# Mutations in an antibody Fv against a DUF2577 domain-containing protein

The target is a DUF2577 domain-containing protein from Eubacteriales.

Target sequence: MKQLIEVIKQVALAAVREDKPTEIVFGTVVTAQPLTVRLSQKRILGPDYLVVRASCEIQCPGEGCAPRCQCDVYQPGDKLILLRFQGGQRYLIFGKEGTL

Starting Fv, numbered sequentially along each chain: VH: EVQLQQSGPELVQPGASVKISCKTSGYFLFSPRIHWVKQSHGKSLEWIGGINPNNGVTSYKQSFKDKATLTVDKSSSTAYMELNSLTSEDSAVYYCATMDLEYWGQGTLVTVSA VL: DILLTQSPAILSVSPGERVSFSCRASQSVGEFLHWFQQRINGSPRLLIEYVDNPASGIPSRFSGSGSGTDFTLTINSVESEDIADYYCQQSAQQPWTFGSGTKLEIK

Folding the sequences together gives this model.
């Protein structure tokens, strides 16, 4: 009875993992144009797999303005924080990995 | 899983236009770009262009800029390609594809009768 | 436009043999080289992406190699279901281009 319950639990956990729930993953920019991102030795995401946030452009035609947001320009080697879409077919680039 | 369903075969006269549809199913949030590819009989595949369904931005191979028009109806998840001023050189199978050409429609045969 | 030259145009092999398909680019495409299979009356099917990464569901007998301008698709033990046309495709720059194709025949 206990062994059956453990098997059922393991099958259930495996089924959840196969659905590829949304999670945070990390990647490294391979190229900027076209934008491509490496997740692992054998996994490269092409542009159609990636969703980018809109660039913010800050127009301050005078002195003294500070940007309210930092628009990312991705370069090869940049480390990225990504959100995997449910199902694992698309990835949102949240941004570059930062420091505290 | 992404599936692409294209409209059926077209038999058209020279000088006419044709509009081919490509309906996507499966994933709809932040839809990936839809690409169009031509394959003439006995010839290789030729990329025509692509459209971003979310904002309608297109890109075209230069030779197709005046031949093809790519559009999308976001509410029905359907992309369209219109071919104008048809000639016998336009007779081909036309594919839609998405996810960096990983998923393909079944193809639409266009025949321009002499 | 980047020209992709595939050779030979036709490969005839016996079942179980190892076969290799050649693709040469007119300029470097880096890692942006992909391989497609097209069976008679079928749509193109992605086999290998980014030189050597098998697409989902592709049998292990298919592998890719190469770099820069010279690329190879290999089937290490040909099966009858592998009868098809094979194309390379580059995504390094627009317009994306395809090779002329190699037809695989079984003796």
């Amino acid at each position: 009875m206990k062994q059956l319950i453990e098997v059922i639990k393991q099958v259930a956990l495996a089924a959840v993992r196969e659905d590829k729930p949304t999670e945070i993953v990390f990647g490294t920019v391979v190229t900027a144009q076209p934008l491509t991102v490496r997740l692992s030795q054998k996994r490269i995401l092409g542009p159609d797999y990636l969703v980018v946030r809109a660039s913010c452009e800050i127009q301050c035609p005078g002195e003294g303005c500070a940007p309210r947001c930092q628009c990312d320009v991705y370069q090869p080697g940049d480390k990225l924080i990504l959100l995997r879409f449910q199902g694992g077919q698309r990835y949102l680039i949240f941004g570059k990995e930062g420091t505290l | 899983e992404v599936q692409l369903q294209q409209s059926g075969p077209e038999l058209v006269q020279p000088g006419a236009s044709v509009k081919i549809s490509c309906k996507t199913s499966g994933y709809f949030l932040f839809s990936p770009r839809i690409h169009w590819v031509k394959q003439s009989h006995g010839k290789s595949l030729e990329w025509i262009g692509g459209i971003n369904p979310n904002n309608g931005v297109t890109s075209y191979k230069q030779s197709f800029k005046d031949k093809a028009t790519l559009t999308v109806d976001k509410s029905s998840s359907t992309a369209y390609m219109e071919l104008n001023s048809l000639t016998s050189e336009d007779s081909a199978v036309y594919y839609c594809a998405t996810m960096d050409l990983e998923y393909w429609g079944q193809g639409t045969l266009v025949t321009v009768s002499a | 436009d980047i020209l992709l030259t595939q050779s030979p145009a036709i490969l005839s092999v016996s079942p179980g043999e190892r076969v290799s398909f050649s693709c040469r680019a007119s300029q470097s495409v880096g890692e942006f080289l992909h391989w497609f299979q097209q069976r008679i009356n079928g749509s193109p099917r992605l086999l290998i992406e980014y030189v050597d990464n098998p697409a989902s569901g592709i049998p292990s007998r298919f592998s890719g190699s190469g770099s820069g301008t010279d690329f190879t698709l290999t089937i290490n033990s040909v099966e009858s279901e592998d009868i098809a046309d094979y194309y390379c495709q580059q995504s390094a720059q627009q317009p994306w281009t395809f090779g002329s194709g190699t037809k695989l025949e079984i003796k």

None of these antibodies has been made or assayed, and all structures and outcomes are predictions.

## Heavy-chain CDR-H3 and neighbouring loops

Round 1 combines heavy-chain Pro32Glu and Thr98Asn with light-chain Glu49Val, and is predicted to bind far worse than the starting design, which remains the reference. Originally, Pro32 in CDR-H1 rests against target Arg90, while Thr98 in CDR-H3 and framework Glu49 only graze target Asp48 and Ile44, respectively. The variant cannot be placed reliably, so its contacts offer no explanation.

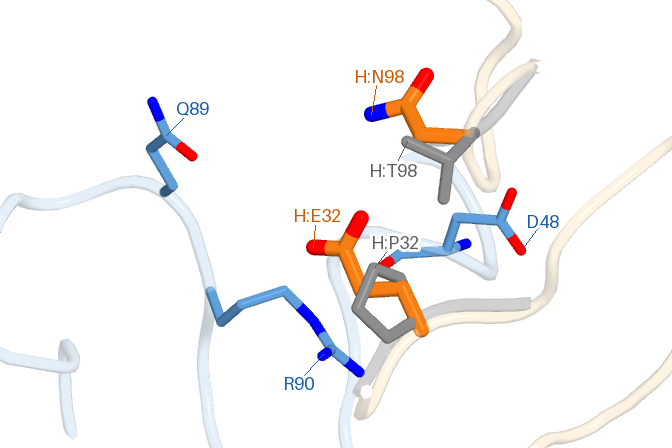
Heavy-chain Pro32Glu and Thr98Asn are overlaid on the reference pose near target Asp48 and Arg90, with old side chains gray, new ones orange and target residues blue. The close-ups each come from a single predicted structure, whose polar contacts are dashed; the discussion ignores those that don't recur across predictions.

In round 2, heavy-chain Phe30Leu, Met99Lys and Asp100Ser make predicted binding much weaker and are discarded. In the reference, Phe30 lies against target Val51 and Phe85, and both CDR-H3 residues hydrogen-bond to target Asp48 through their backbones. No dependable pose emerges, although a smaller side chain and a new charge may disturb this packing.

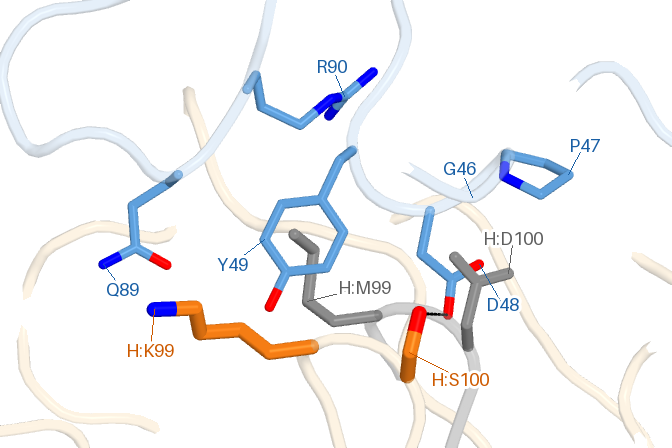
Heavy-chain Asp100Ser and Met99Lys are shown with target Asp48, Tyr49 and Arg90.

Round 3, with heavy-chain Pro32Asn and Arg33Glu plus light-chain Tyr50Phe, comes out far behind in the prediction and is dropped. Arg33 only brushes target Asp48, whereas Tyr50 in CDR-L2 contacts target Ile44 and hydrogen-bonds to the Gly46 backbone. Phenylalanine lacks the hydroxyl for such a bond, but an uncertain pose and two accompanying mutations leave the cause open.

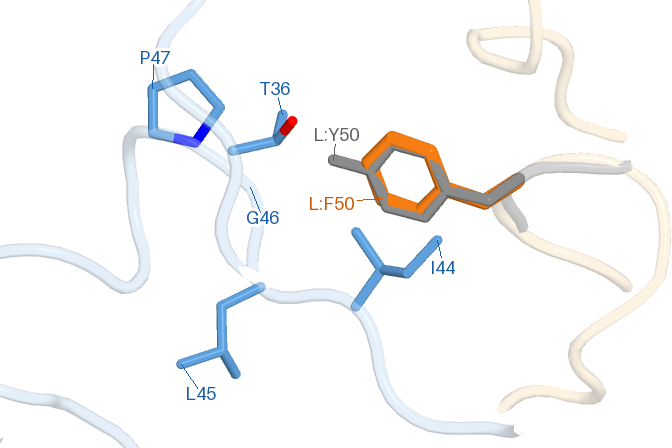
Light-chain Tyr50Phe is overlaid on the reference pose beside target Ile44 and Gly46.

Round 4 pairs heavy-chain Asp100Glu with light-chain Phe32Leu and is predicted to bind better, becoming the reference. Glu100 keeps the aspartate's hydrogen bonds to target Asp48, along with the closeness of two negative charges. In CDR-L1, Leu32 retains target Pro34 but gives up Thr31 and Thr36, and heavy-chain His35 loses its bond to target Asp48. These contacts do not explain the gain.

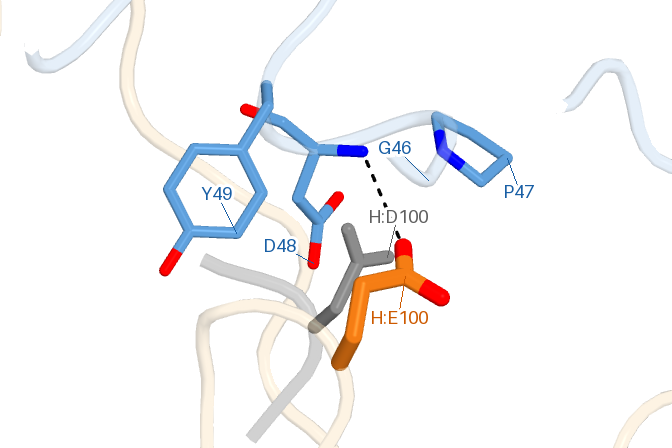
Heavy-chain Asp100Glu is shown with target Gly46, Asp48 and Tyr49.

## The light-chain loops and CDR-H1

In round 5, heavy-chain Ser31Asp with light-chain Glu31Leu and Ser91Asn is expected to hurt greatly, so the reference stands. Leucine cannot preserve the salt bridge from Glu31 to target Arg38, while the two serines have only marginal contacts to lose. Without a trustworthy pose, the decline cannot be assigned to that bridge.

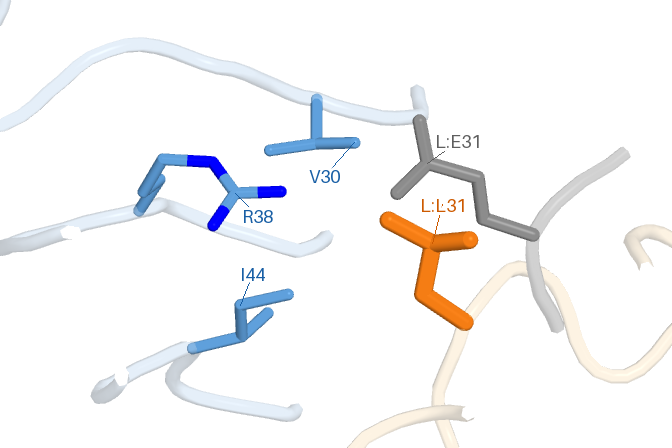
Light-chain Glu31Leu is shown with target Val30, Arg38 and Ile44.

Round 6 introduces light-chain Asp52Glu and Asn53Ile in CDR-L2; predicted binding is stronger, and both are kept. Position 52 makes no lasting contact in either form. Asn53 meets only target Lys42, whereas Ile53 spans Lys42, Arg43 and Ile44, suggesting that a branched nonpolar side chain suits this stretch. The heavy chain also gains contacts, including the restored bond from His35 to target Asp48.

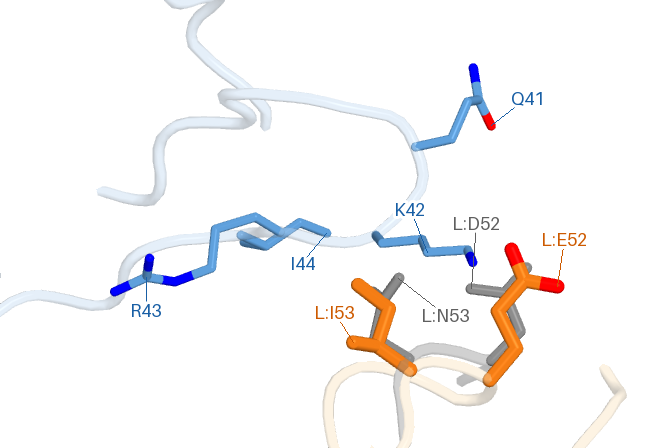
Light-chain Asn53Ile and Asp52Glu are shown with target Lys42, Arg43 and Ile44.

## Heavy-chain loops at target Asp48, Gln89 and Arg90

Round 7, comprising heavy-chain Ser31Ala, Pro32Ser and Met99Lys, is far inferior by the score and is set aside. In the reference, Ser31 and Pro32 adjoin target Arg90, and Met99 lies against target Tyr49. The variant has no reliable placement. Both rounds containing Met99Lys fare badly, hinting that a charge is unwelcome there, though neither isolates it.

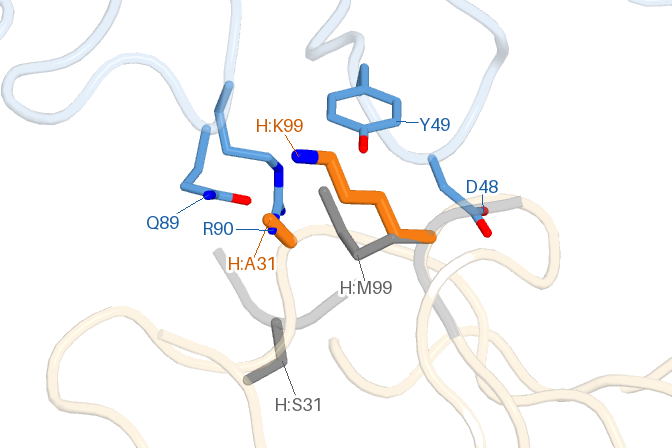
Heavy-chain Met99Lys and Ser31Ala are overlaid on the reference pose near target Tyr49 and Arg90.

In round 8, heavy-chain Tyr27Leu and Pro32Ser with light-chain Gly30Glu come out ahead in the prediction and enter the reference. The new residues touch the target only lightly, but CDR-H1 changes its hold. Heavy-chain Phe30 releases target Val51, Phe85 and Arg90, while the backbones of heavy-chain Gly26 and Phe28 bond to target Gln89, and that of Ser31 to target Arg90. Removing proline may free the loop, although the same mutation does not rescue round 7.

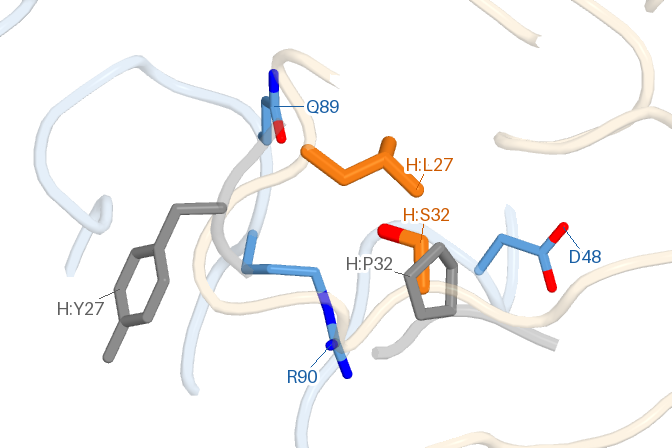
Heavy-chain Pro32Ser and Tyr27Leu are shown with target Asp48, Gln89 and Arg90.

Round 9 tries heavy-chain Ser31Gln and light-chain Ala55Gln; predicted binding is about the same, and neither is adopted. Gln31 keeps the backbone bond to target Arg90 but loses the serine's side-chain bond, and position 55 has no steady contact. New packing of heavy-chain Phe28 against target Gly87 may compensate.

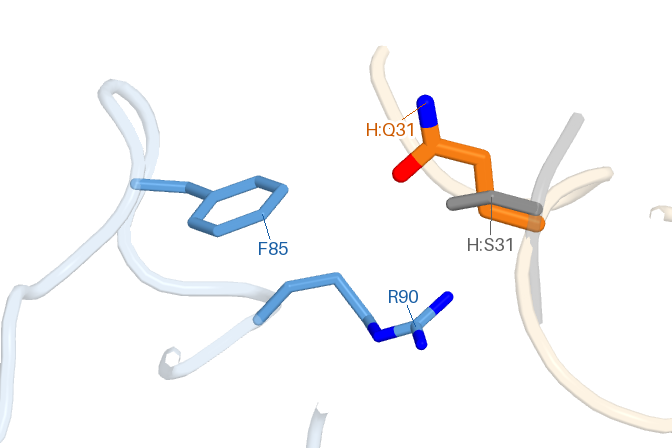
Heavy-chain Ser31Gln is shown with target Phe85 and Arg90.

With heavy-chain Ser32Tyr and Glu100Leu, round 10 is predicted to bind far worse and is discarded. Glu100 lies against target Gly46, Asp48 and Tyr49, and its side chain accepts a hydrogen bond from the Asp48 backbone. Leucine cannot do this, and tyrosine may crowd the space near target Asp48 and Arg90. The pose is too uncertain to support either explanation.

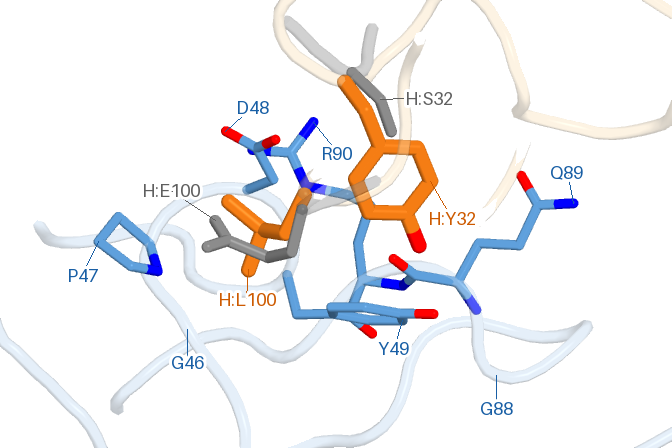
Heavy-chain Glu100Leu and Ser32Tyr are overlaid on the reference pose near target Asp48, Tyr49 and Arg90.

## Charged sites and nonpolar patches facing both chains

Round 11 combines heavy-chain His35Lys and Asn54Glu with light-chain Glu31Ile, is superior by the score, and becomes the reference. Lys35 replaces a hydrogen bond to target Asp48 with a salt bridge, and Glu54 in CDR-H2 turns a glancing contact with target Arg90 into another. Ile31 trades the bridge to target Arg38 for packing against Val30, so that bridge appears dispensable here. Better charge pairing plausibly contributes, but no mutation is tested alone.

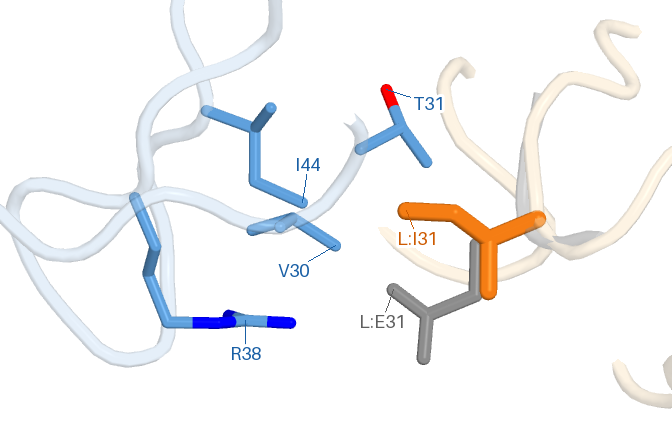
Light-chain Glu31Ile is shown with target Val30, Thr31 and Arg38.

In round 12, heavy-chain Phe30Leu and Ser31Gln with light-chain Ala55Gln come out roughly level in the prediction, leaving the reference unchanged. Phe30 no longer has a steady contact, Leu30 merely skims target Arg90, and position 55 stays disengaged. Gln31 loses the serine's hydrogen bonds to Arg90, which suggests that they matter little in this setting.

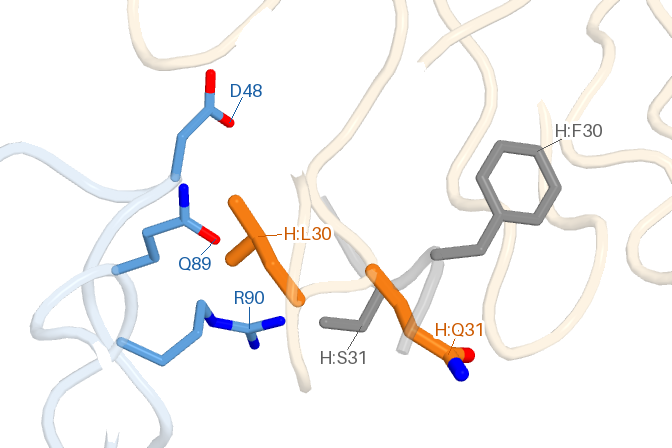
Heavy-chain Ser31Gln and Phe30Leu are shown with target Gln89 and Arg90.

Round 13 brings heavy-chain Phe28Leu and Glu100His with light-chain Ser91Ile; predicted binding is much weaker, and none is retained. Leu28 loses the phenylalanine's hold on target Phe85 and Gln89, and heavy-chain Gly26 also releases Gln89. His100 still contacts target Asp48 and Tyr49, but exchanges the hydrogen bonds to Asp48 for bonding to the Gln89 backbone. Position 91 in CDR-L3 remains peripheral, so the disrupted heavy-chain bonds seem the likelier cause.

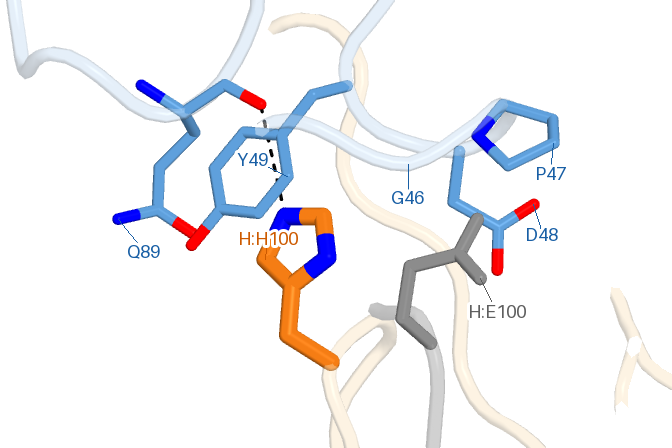
Heavy-chain Glu100His is shown with target Asp48, Tyr49 and Gln89.

In round 14, heavy-chain Leu27Ile and Phe28Val with light-chain Leu32Gly are expected to make little difference and are not carried forward. Ile27 remains marginal, and Val28 loses packing against target Phe85 and Gln89 but keeps its backbone bond to Gln89. Gly32 gives up target Thr31 and Pro34, and light-chain Tyr50 loses its bond to target Gly46. Light-chain Glu30 and Ile31 settle against target Thr31, perhaps offsetting these losses.

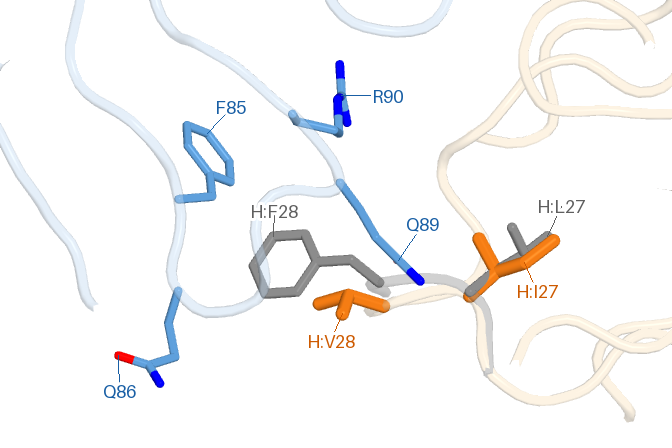
Heavy-chain Phe28Val and Leu27Ile are shown with target Phe85 and Gln89.

Round 15, with heavy-chain Ser31Gly and light-chain Ile53Arg, is predicted to bind worse and is dropped. Gly31 loses the hydrogen bonds to target Arg90. Arg53 keeps target Ile44 and bonds to the Gln41 backbone, but leaves Lys42 and Arg43 and brings positive charge close to Arg38. Since round 12 tolerates losing the Ser31 bonds, the arginine is the likelier liability, although glycine's flexibility could contribute.

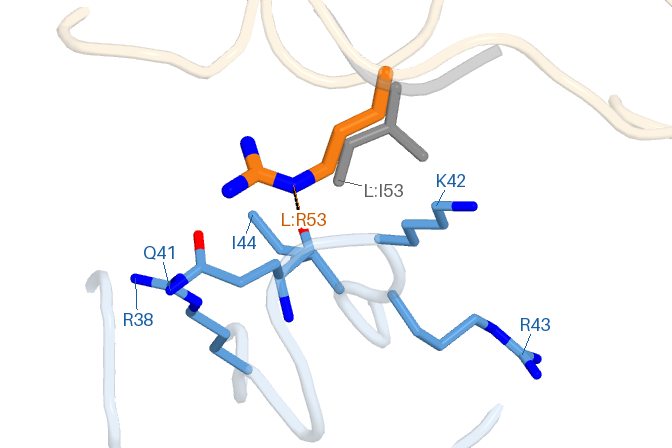
Light-chain Ile53Arg is shown with target Arg38, Gln41 and Ile44.

## The whole interface

The best design overall is that of round 11, which accumulates the mutations of rounds 4, 6, 8 and 11. It is predicted to bind far better than the start, with moderate confidence in the modelled interface.

Final Fv: VH: EVQLQQSGPELVQPGASVKISCKTSGLFLFSSRIKWVKQSHGKSLEWIGGINPENGVTSYKQSFKDKATLTVDKSSSTAYMELNSLTSEDSAVYYCATMELEYWGQGTLVTVSA VL: DILLTQSPAILSVSPGERVSFSCRASQSVEILLHWFQQRINGSPRLLIEYVEIPASGIPSRFSGSGSGTDFTLTINSVESEDIADYYCQQSAQQPWTFGSGTKLEIK

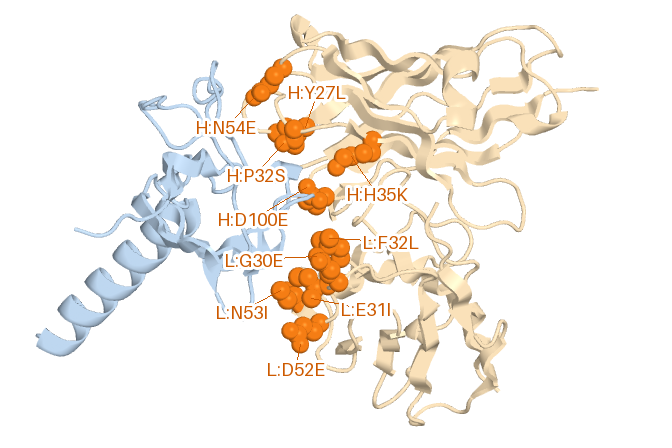
The final complex is shown with the target pale blue, the binder pale orange and side chains that differ from the start as orange spheres.

The predictions favor a heavy chain that surrounds target Asp48 and Arg90 with polar partners: lysine at 35 and glutamate at 54 for salt bridges, and glutamate at 100 for hydrogen bonding despite the nearby like charge. Heavy-chain Met99 and Glu102 engage target Tyr49, while the CDR-H1 backbone at 26 and 28 holds target Gln89. On the light chain, they favor isoleucine at 31 against target Val30, with tyrosine at 50 and isoleucine at 53 over target Ile44.

The predictions disfavor serine, leucine or histidine at heavy-chain 100, lysine at heavy-chain 99, and a positive charge at light-chain 53 beside target Arg38. Each of these preferences is an inference, because every variant carries more than one mutation.